Designing a minibinder against a Flavobacteriaceae acyl-CoA thioesterase

The binder came to cover a face of this Flavobacteriaceae acyl-CoA thioesterase where helix, strand and loops meet, mixing hydrophobic side chains with polar and charged ones. All structures and binding effects described here were computed, and none was measured.

Target sequence: MKYYTTTLEVEHEDLDALNHVNNVRYVQWVQDVAGAHWNSMATSEMKKRYFWVVIRHTVDYKSPAQLHDFINVRTFVEKSEGATSTRIVEMFNSETDKLIMRAETIWCLISRRSKRPVRITDEIVKLFN

Starting binder sequence: MEYGKTVTVDFPSLSINLAIKVGESYSYIAESEGKYYRVIIEALEDEDGLPYYRISIEEIEYN

In silico complex, binder last:
Amino acid sequence: MKYYTTTLEVEHEDLDALNHVNNVRYVQWVQDVAGAHWNSMATSEMKKRYFWVVIRHTVDYKSPAQLHDFINVRTFVEKSEGATSTRIVEMFNSETDKLIMRAETIWCLISRRSKRPVRITDEIVKLFN
Amino acid sequence: MEYGKTVTVDFPSLSINLAIKVGESYSYIAESEGKYYRVIIEALEDEDGLPYYRISIEEIEYN
């Protein structure tokens, strides 16, 4: 399977009143990195034909992140079945390598033309293997 | 928030996501392990003008 990695810095707007990264922000980051991975691998034709919607997020919040922490993010597709793809996102403190959070997201592939779920093609599966 | 916890949120019917027009949003209350969350779904456009959805989850108090 192919990993996508990126690094981000915790900024002031990412924090809650307790000076920890907001739960809402983690979910936004999970979706952003999944989108970045898709956009980096998908052809223009695939992007014009399809989009993804989330069916389920399961998030394990392991430890906090704080202002100016650098976070190493990695993501990969764990499996694909029919119209759904299971994606893992893991976030690590860049300095300590401590796991901050792990998310499992079930995504559904939608045809832009029909507006209905469609089977994930072998071509798309191979992008992430 | 509580660390060492797992939060699972299921999203509503795909038809709700597909009915939200670009520039609009939809929200609802979800429950996971005795806690309540406001789920917000926004319909947005990317740099190429293609629609996509962004989801936010905010923990809220019991009523």
């Amino acid at each position: 399977m192919k990993y996508y990695t990126t690094t981000l810095e915790v900024e002031h707007e990412d924090l809650d009143a307790l000076n920890h990264v907001n739960n809402v922000r983690y979910v936004q980051w999970v979706q952003d990195v999944a989108g970045a991975h898709w956009n980096s691998m998908a052809t223009s034709e695939m992007k014009k034909r399809y989009f993804w919607v989330v069916i389920r997020h399961t998030v394990d919040y392991k430890s906090p992140a704080q202002l100016h922490d650098f976070i190493n993010v990695r993501t990969f597709v764990e499996k694909s079945e029919g119209a759904t793809s299971t994606r893992i996102v893991e976030m690590f403190n860049s300095e300590t390598d401590k796991l901050i959070m792990r998310a499992e997201t079930i995504w559904c592939l939608i045809s832009r033309r029909s507006k209905r779920p469609v089977r994930i093609t072998d071509e798309i599966v191979k992008l992430f293997n | 928030m509580e660390y060492g916890k797992t939060v699972t949120v299921d999203f509503p019917s795909l038809s709700i996501n597909l009915a939200i027009k670009v520039g609009e949003s939809y929200s609802y209350i979800a429950e996971s392990e005795g806690k309540y969350y406001r789920v917000i779904i926004e319909a947005l456009e990317d740099e190429d003008g293609l629609p996509y959805y962004r989801i936010s989850i905010e923990e809220i108090e019991y009523n």

The 63-residue starting design had no reliable placement on the target and served as the first running best. Each step made its swaps on the running best and was compared with it. Residues belong to the binder unless marked as the target's.

1. G4N and Y53L changed the first and fourth strands, where neither old residue had a dependable contact. The pair was predicted to be tolerated, with no real gain. The binder remained unplaced, and the running best stayed.

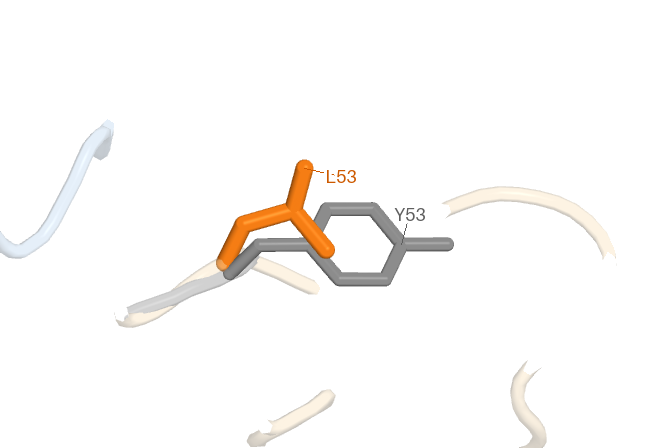
Y53L, with the old side chain gray and the new one orange; target residues, blue in these close-ups, are too distant to appear. These views use one predicted model apiece and draw its polar contacts as dashes; only those that persist from model to model count as bonds in the text.

2. M1L, T8L, P51R and R54T altered the N-terminus and the same two strands, again at positions without known partners. Together they were predicted to be damaging and were dropped. With no credible interface before or after, contacts could not explain the decline.

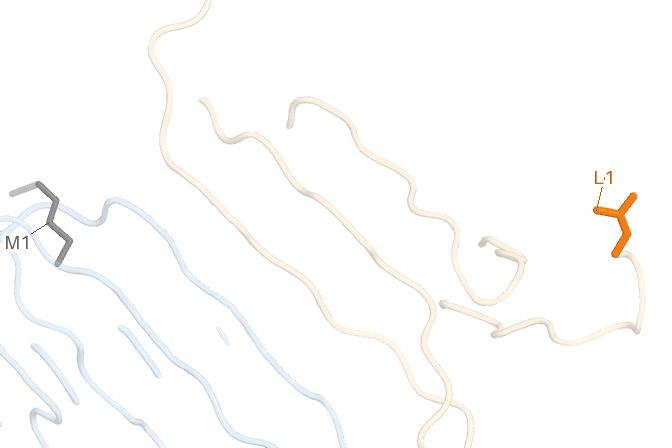
M1L, with no target residue near enough to draw.

3. T6Y and V9L enlarged two first-strand residues that had no established contacts. The prediction was that they were tolerated but brought no benefit. The added bulk did not settle the binder, and the starting design was kept.

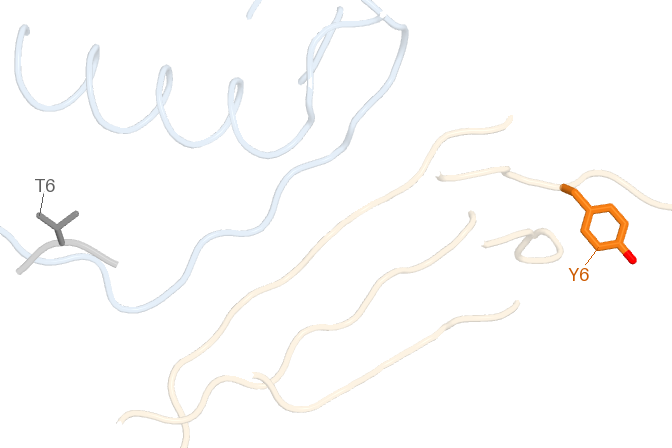
T6Y, with no target residue within drawing range.

4. V9H and F11V made one first-strand side chain polar and shrank another, neither with a known partner. This combination was predicted to be damaging. The binder still had no trustworthy position, so the cause was unclear, and both swaps were discarded.

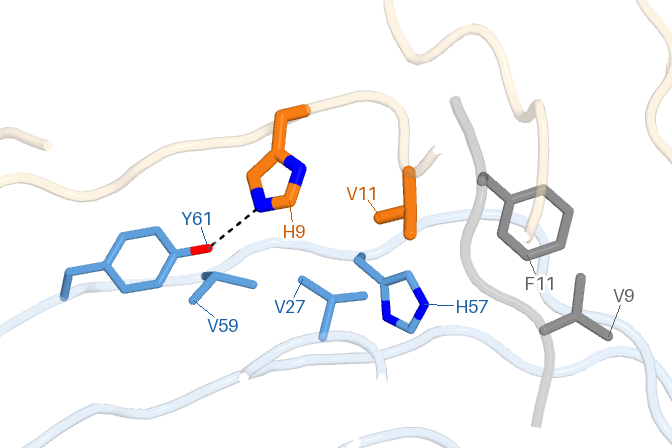
V9H and F11V, with target V27, H57, V59 and Y61.

5. V9N and S56G introduced an amide in the first strand and removed a side chain from the fourth, where no contacts had been established. Predicted to be tolerated, they left matters much as before. No convincing interface formed, and neither was retained.

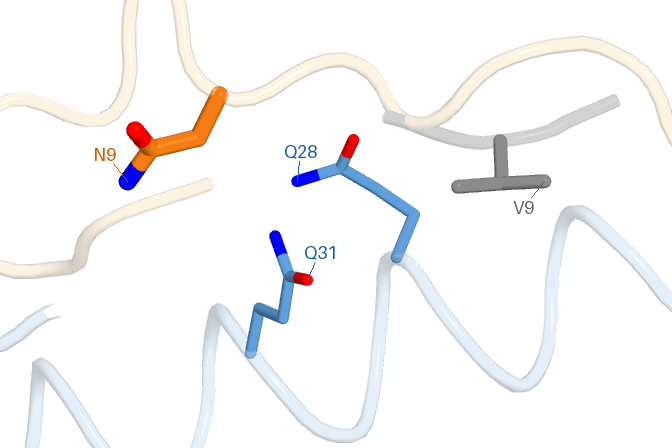
V9N, with target Q28 and Q31.

6. K5R and V7A kept a positive charge and trimmed a hydrophobic group in the still unplaced first strand. The effect was predicted to be neutral. The placement remained uncertain, so the starting design continued as the running best.

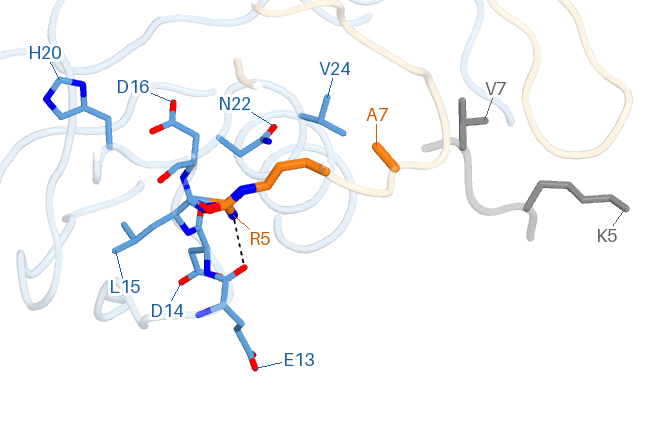
K5R and V7A, with target E13, D14, L15, D16, H20, N22 and V24.

7. P51E, R54F, I55F and S56L rewrote much of the fourth strand, which had no defined contacts. The set was predicted to be highly advantageous and became the running best, now with a credible interface. F55 lay against target V27, Q31, V54, H57 and W107, and its backbone hydrogen-bonded to target Q31. F54 met target Q28 and Q31, while L56 rested on target Q28. E51 formed a salt bridge with target K115 and a backbone hydrogen bond to target R112. An aromatic anchor with support on either side plausibly fixed the binder in place, although no single swap could be credited.

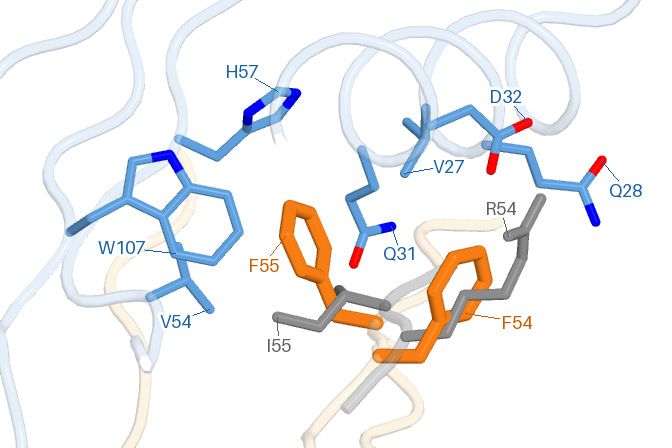
I55F and R54F, with target V27, Q28, Q31, D32, V54, H57 and W107.

8. L14E and L18M changed the binder's helix, where L14 touched target V53 and P117, and L18 touched target F51 and I110. The pair was predicted to be severely damaging and was rejected. The binder lost its defined placement. Putting a carboxylate against a hydrophobic patch was a likely cause, though the more flexible methionine may have contributed.

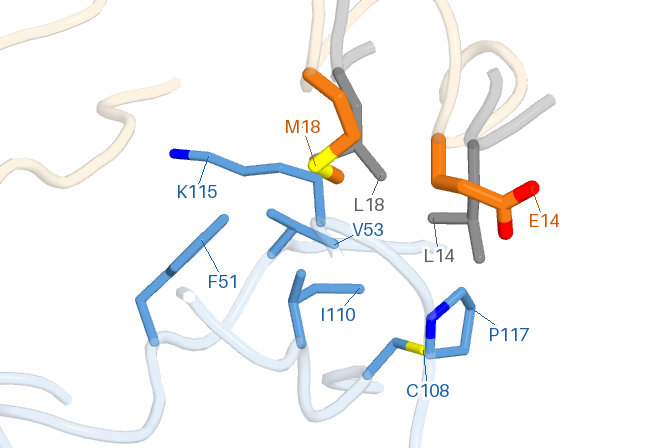
L14E and L18M, with target F51, V53, C108, I110, K115 and P117.

9. Y53F removed a hydroxyl from a ring lying against target F51 and V53, and F54R restored the original arginine in place of a ring touching target Q28 and Q31. These swaps were predicted to be advantageous and were carried forward. F53 stayed against target F51, while R54 kept the contact with target Q31 and added a salt bridge to target D32. Elsewhere, F11 reached target R56. Arginine probably suited this polar, acidic spot better than a ring, but its effect was not separated from that of Y53F.

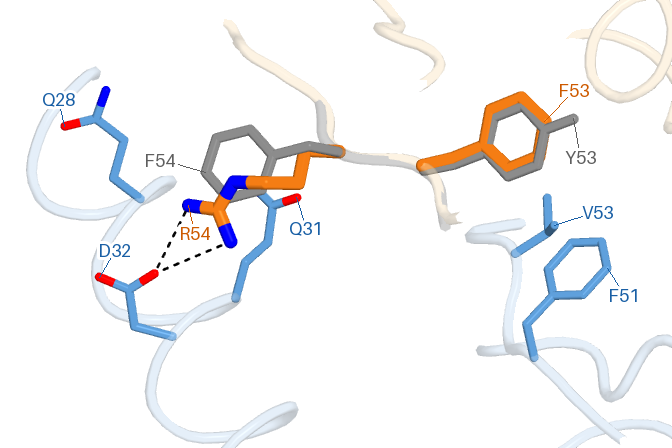
F54R and Y53F, with target Q28, Q31, D32, F51 and V53.

10. L50F and I57Y placed rings in the fourth strand, where L50 leaned on target R112 and I57 on target V27 and H57. The result was predicted to be strongly damaging, and the running best stood. F50 moved to target K47 and K48, while Y57 kept the old partners and hydrogen-bonded to target Y61. However, M1 lost target Y26, F11 lost target R56, and L14 lost target V53. The larger rings may have disturbed the wider fit by more than a new hydrogen bond could repay.

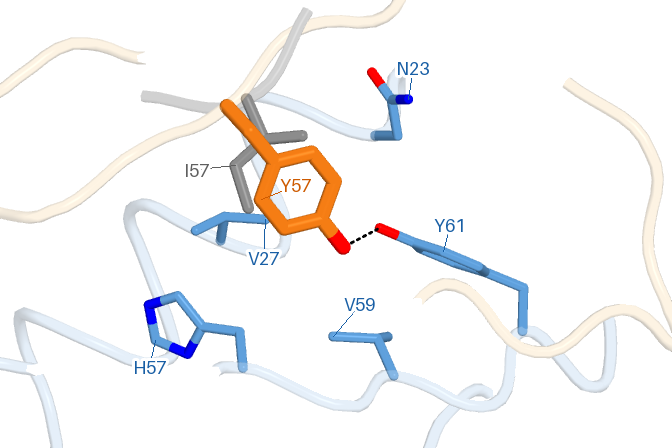
I57Y, with target N23, V27, H57, V59 and Y61.

11. E2Y replaced a loop residue that only grazed target Y61, and F55S replaced the ring seated among target V27, Q31, V54, H57 and W107. A heavily damaging effect was predicted, and neither swap was kept. No reliable placement survived. Serine could not fill the space left by the ring, making F55S the likelier cause.

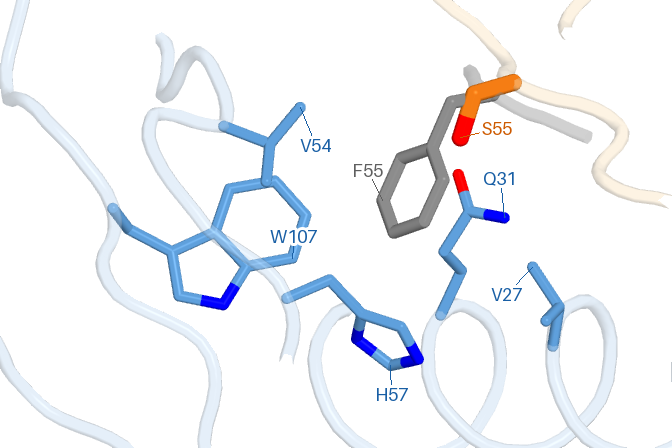
F55S, with target V27, Q31, V54, H57 and W107.

12. V9L changed a residue whose backbone paired with that of target H57, and F55N put an amide in place of the ring near target V27 and V54. This step was predicted to be very damaging and was set aside. The binder adopted a different position, with L9 merely brushing target V24. N55 paired with the backbone of target V59 and both touched and hydrogen-bonded to target Y61. The shift suggested that a small polar residue could not hold the original site, though V9L might also have mattered.

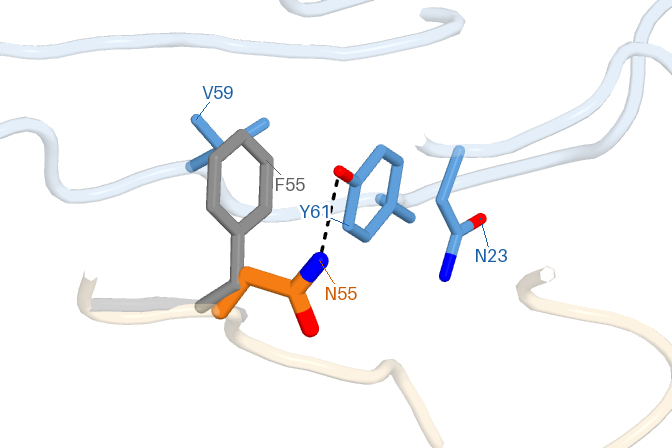
F55N, with target N23, V59 and Y61.

13. V7W and L50W introduced tryptophans. V7 had paired with the backbone of target V59 and touched target Y61, while L50 had rested on target R112. The swaps were predicted to be deeply damaging and were abandoned. W7 met target V27 instead of pairing with the strand, and W50 found no lasting partner. F11 lost target R56, N17 lost target V53, and the R54 salt bridge to target D32 broke. One or both rings were probably too bulky for the existing fit.

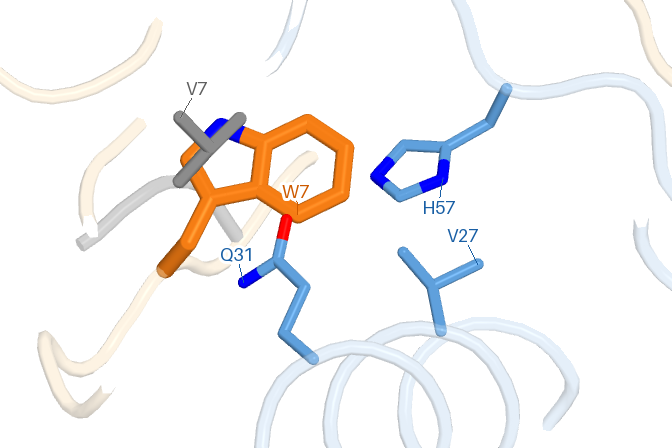
V7W, with target V27, Q31 and H57.

14. E2Q neutralized the residue skimming target Y61, and L56I moved the branch point of the side chain resting on target Q28. The pair was predicted to be sharply damaging, so the running best was unchanged. The binder shifted, leaving Q2 without a stable contact and I56 against target R56. Leucine's shape may have mattered, but the contacts did not explain so large a response.

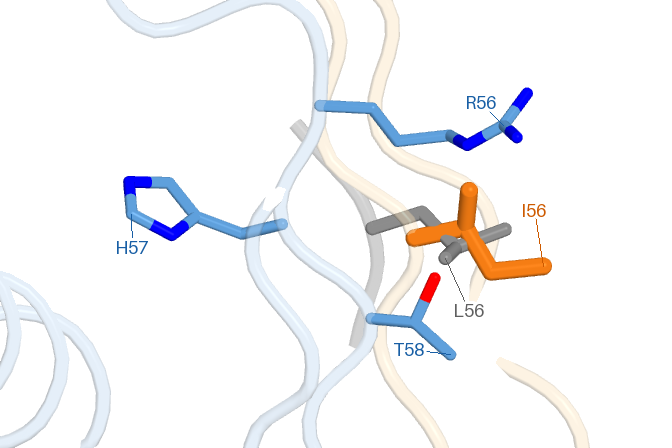
L56I, with target R56, H57 and T58.

15. V7G and V9H replaced the valines whose backbones paired with target V59 and H57, respectively. Predicted to be severely damaging, they were not adopted. The binder could no longer be placed with confidence. Valine favors strand geometry whereas glycine is flexible, so the pairing segment may have loosened, with the histidine's share unknown.

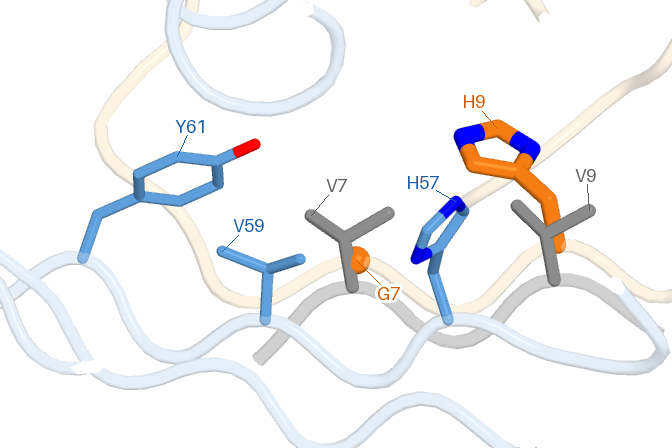
V7G and V9H, with target H57, V59 and Y61.

16. V7D put a charge at the position beside target V59 and Y61, and E59K reversed one that lightly touched target N23. The prediction was again strongly damaging, and both were dropped. D7 and K59 kept the old contacts. F11 moved from target R56 to H57, L50 gained target K47, and the F53 backbone bonded to target Q31, but L14 lost target V53 and P117. Aspartate's poor strand preference or the weakened helix contacts may have outweighed those gains.

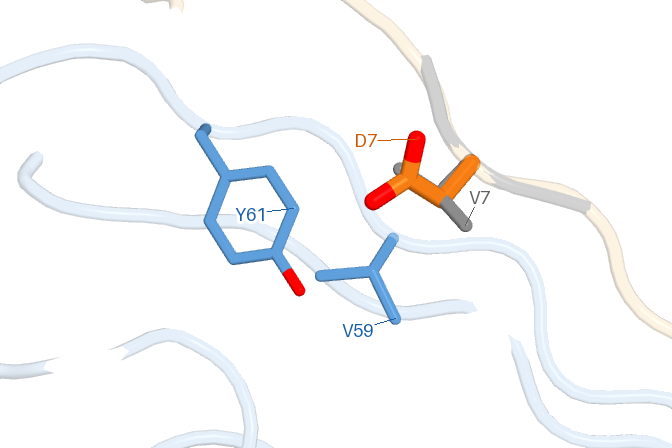
V7D, with target V59 and Y61.

17. V9I enlarged the residue paired with target H57, and N17Y put a ring on the helix where asparagine touched target V53. The combination was predicted to be advantageous and became the running best. I9 preserved the backbone pairing, while Y17 stayed against target V53 and hydrogen-bonded to the backbone of target V54. L14 gained target R116, F53 regained target V53, and L18 moved from target F51 to K115. F11 lost target R56, and the E51 salt bridge to target K115 disappeared. Tyrosine plausibly helped by combining a hydrophobic face with a hydroxyl, while isoleucine kept the strand-favoring branch, but neither was tested alone.

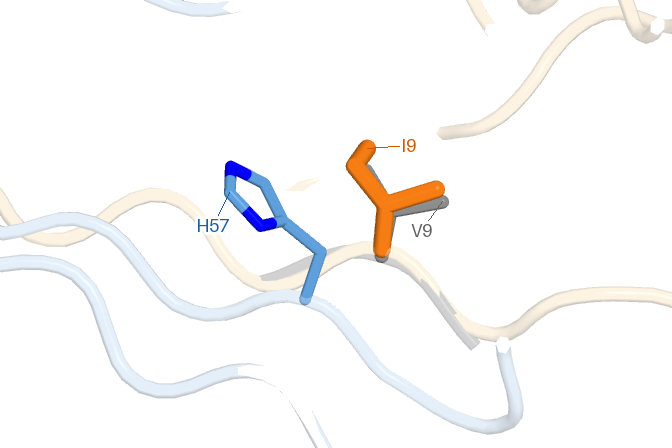
V9I, with target H57.

18. F11W enlarged a ring that lay against target V54 and I55 and paired with the backbone of the latter, while L18M replaced the leucine touching target K115. These were predicted to be damaging and were not kept. W11 held the old contacts and added target H57, and M18 turned to target I110. Y3 hydrogen-bonded to target H20, and L14 traded target I110 for I55 and C108, but M1 lost target N22 and Y26. The rearrangement may have cost more at the N-terminus than it gained elsewhere.

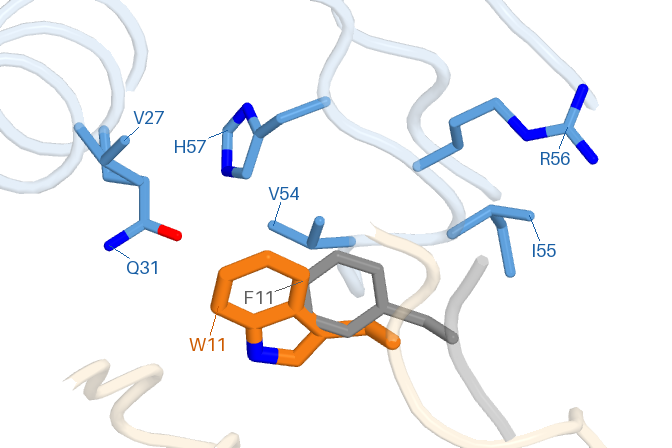
F11W, with target V27, Q31, V54, I55, R56 and H57.

19. M1T shortened the residue spanning target N22, N23, Y26 and Y61, and F11E put a charge against target V54 and I55. Their joint effect was predicted to be highly damaging, and the running best remained. T1 had no persistent contact and L14 lost target R116, although E11 kept its neighbors and backbone pairing. Losing methionine's reach and placing a carboxylate on hydrophobic surface could both have been costly.

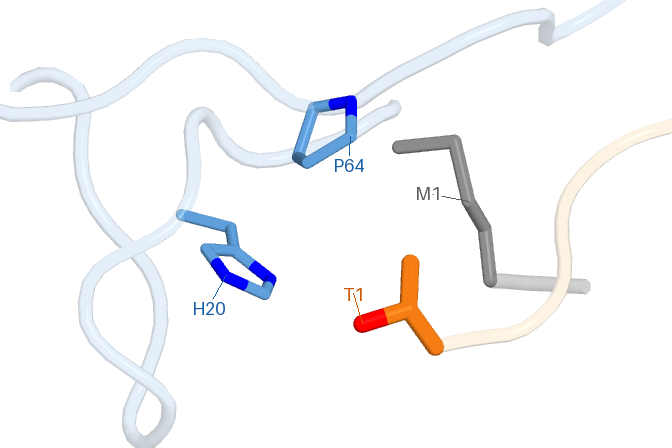
M1T, with target H20 and P64.

The best design overall came from step 17, with a confidently modelled interface and a large predicted advantage over the start. It carried V9I, N17Y, P51E, Y53F, I55F and S56L, with position 54 back at arginine.

Final binder sequence: MEYGKTVTIDFPSLSIYLAIKVGESYSYIAESEGKYYRVIIEALEDEDGLEYFRFLIEEIEYN

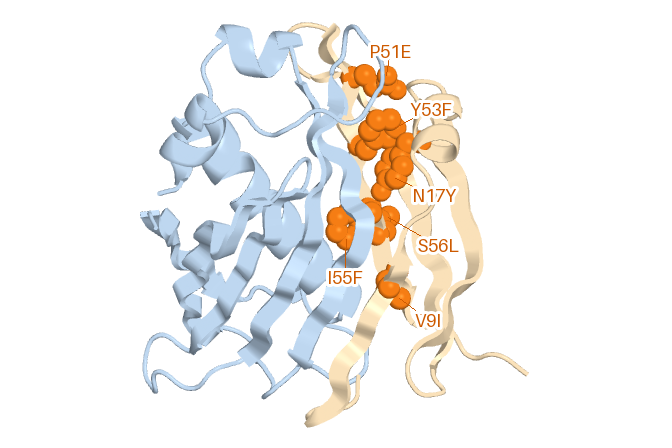
The final complex, with the target pale blue, the binder pale orange and side chains that differ from the start as orange spheres.

Because swaps always came in groups, preferences at single positions remained inferences. The predictions favored a first strand that paired along the target's strand, with G4 and K5 bonded to target Y61, V7 to target V59, I9 to target H57 and F11 to target I55. Branched hydrophobic residues suited positions 7 and 9, and phenylalanine suited 11. Alongside them, D10 formed a salt bridge with target R56, and the long M1 side chain reached target Y26 and Y61.

In the fourth strand, the predictions favored phenylalanine at 55 against target V27, Q31, V54 and H57, flanked by arginine at 54 for target D32 and leucine at 56 for target Q28. Phenylalanine at 53 covered target F51 and V53, aliphatic residues suited 50 and 57, and the E51 backbone bonded to target R112. On the helix, they favored leucines at 14 and 18, near target I110 and K115, and tyrosine at 17 reaching the backbone of target V54.

They argued against small polar residues at 55, acidic ones at 7, 11 or 14, glycine at 7, a shorter side chain at 1, methionine at 18, and larger rings at 7, 11, 50 or 57. Designs that added a local contact were often predicted to fare worse when the fit loosened elsewhere.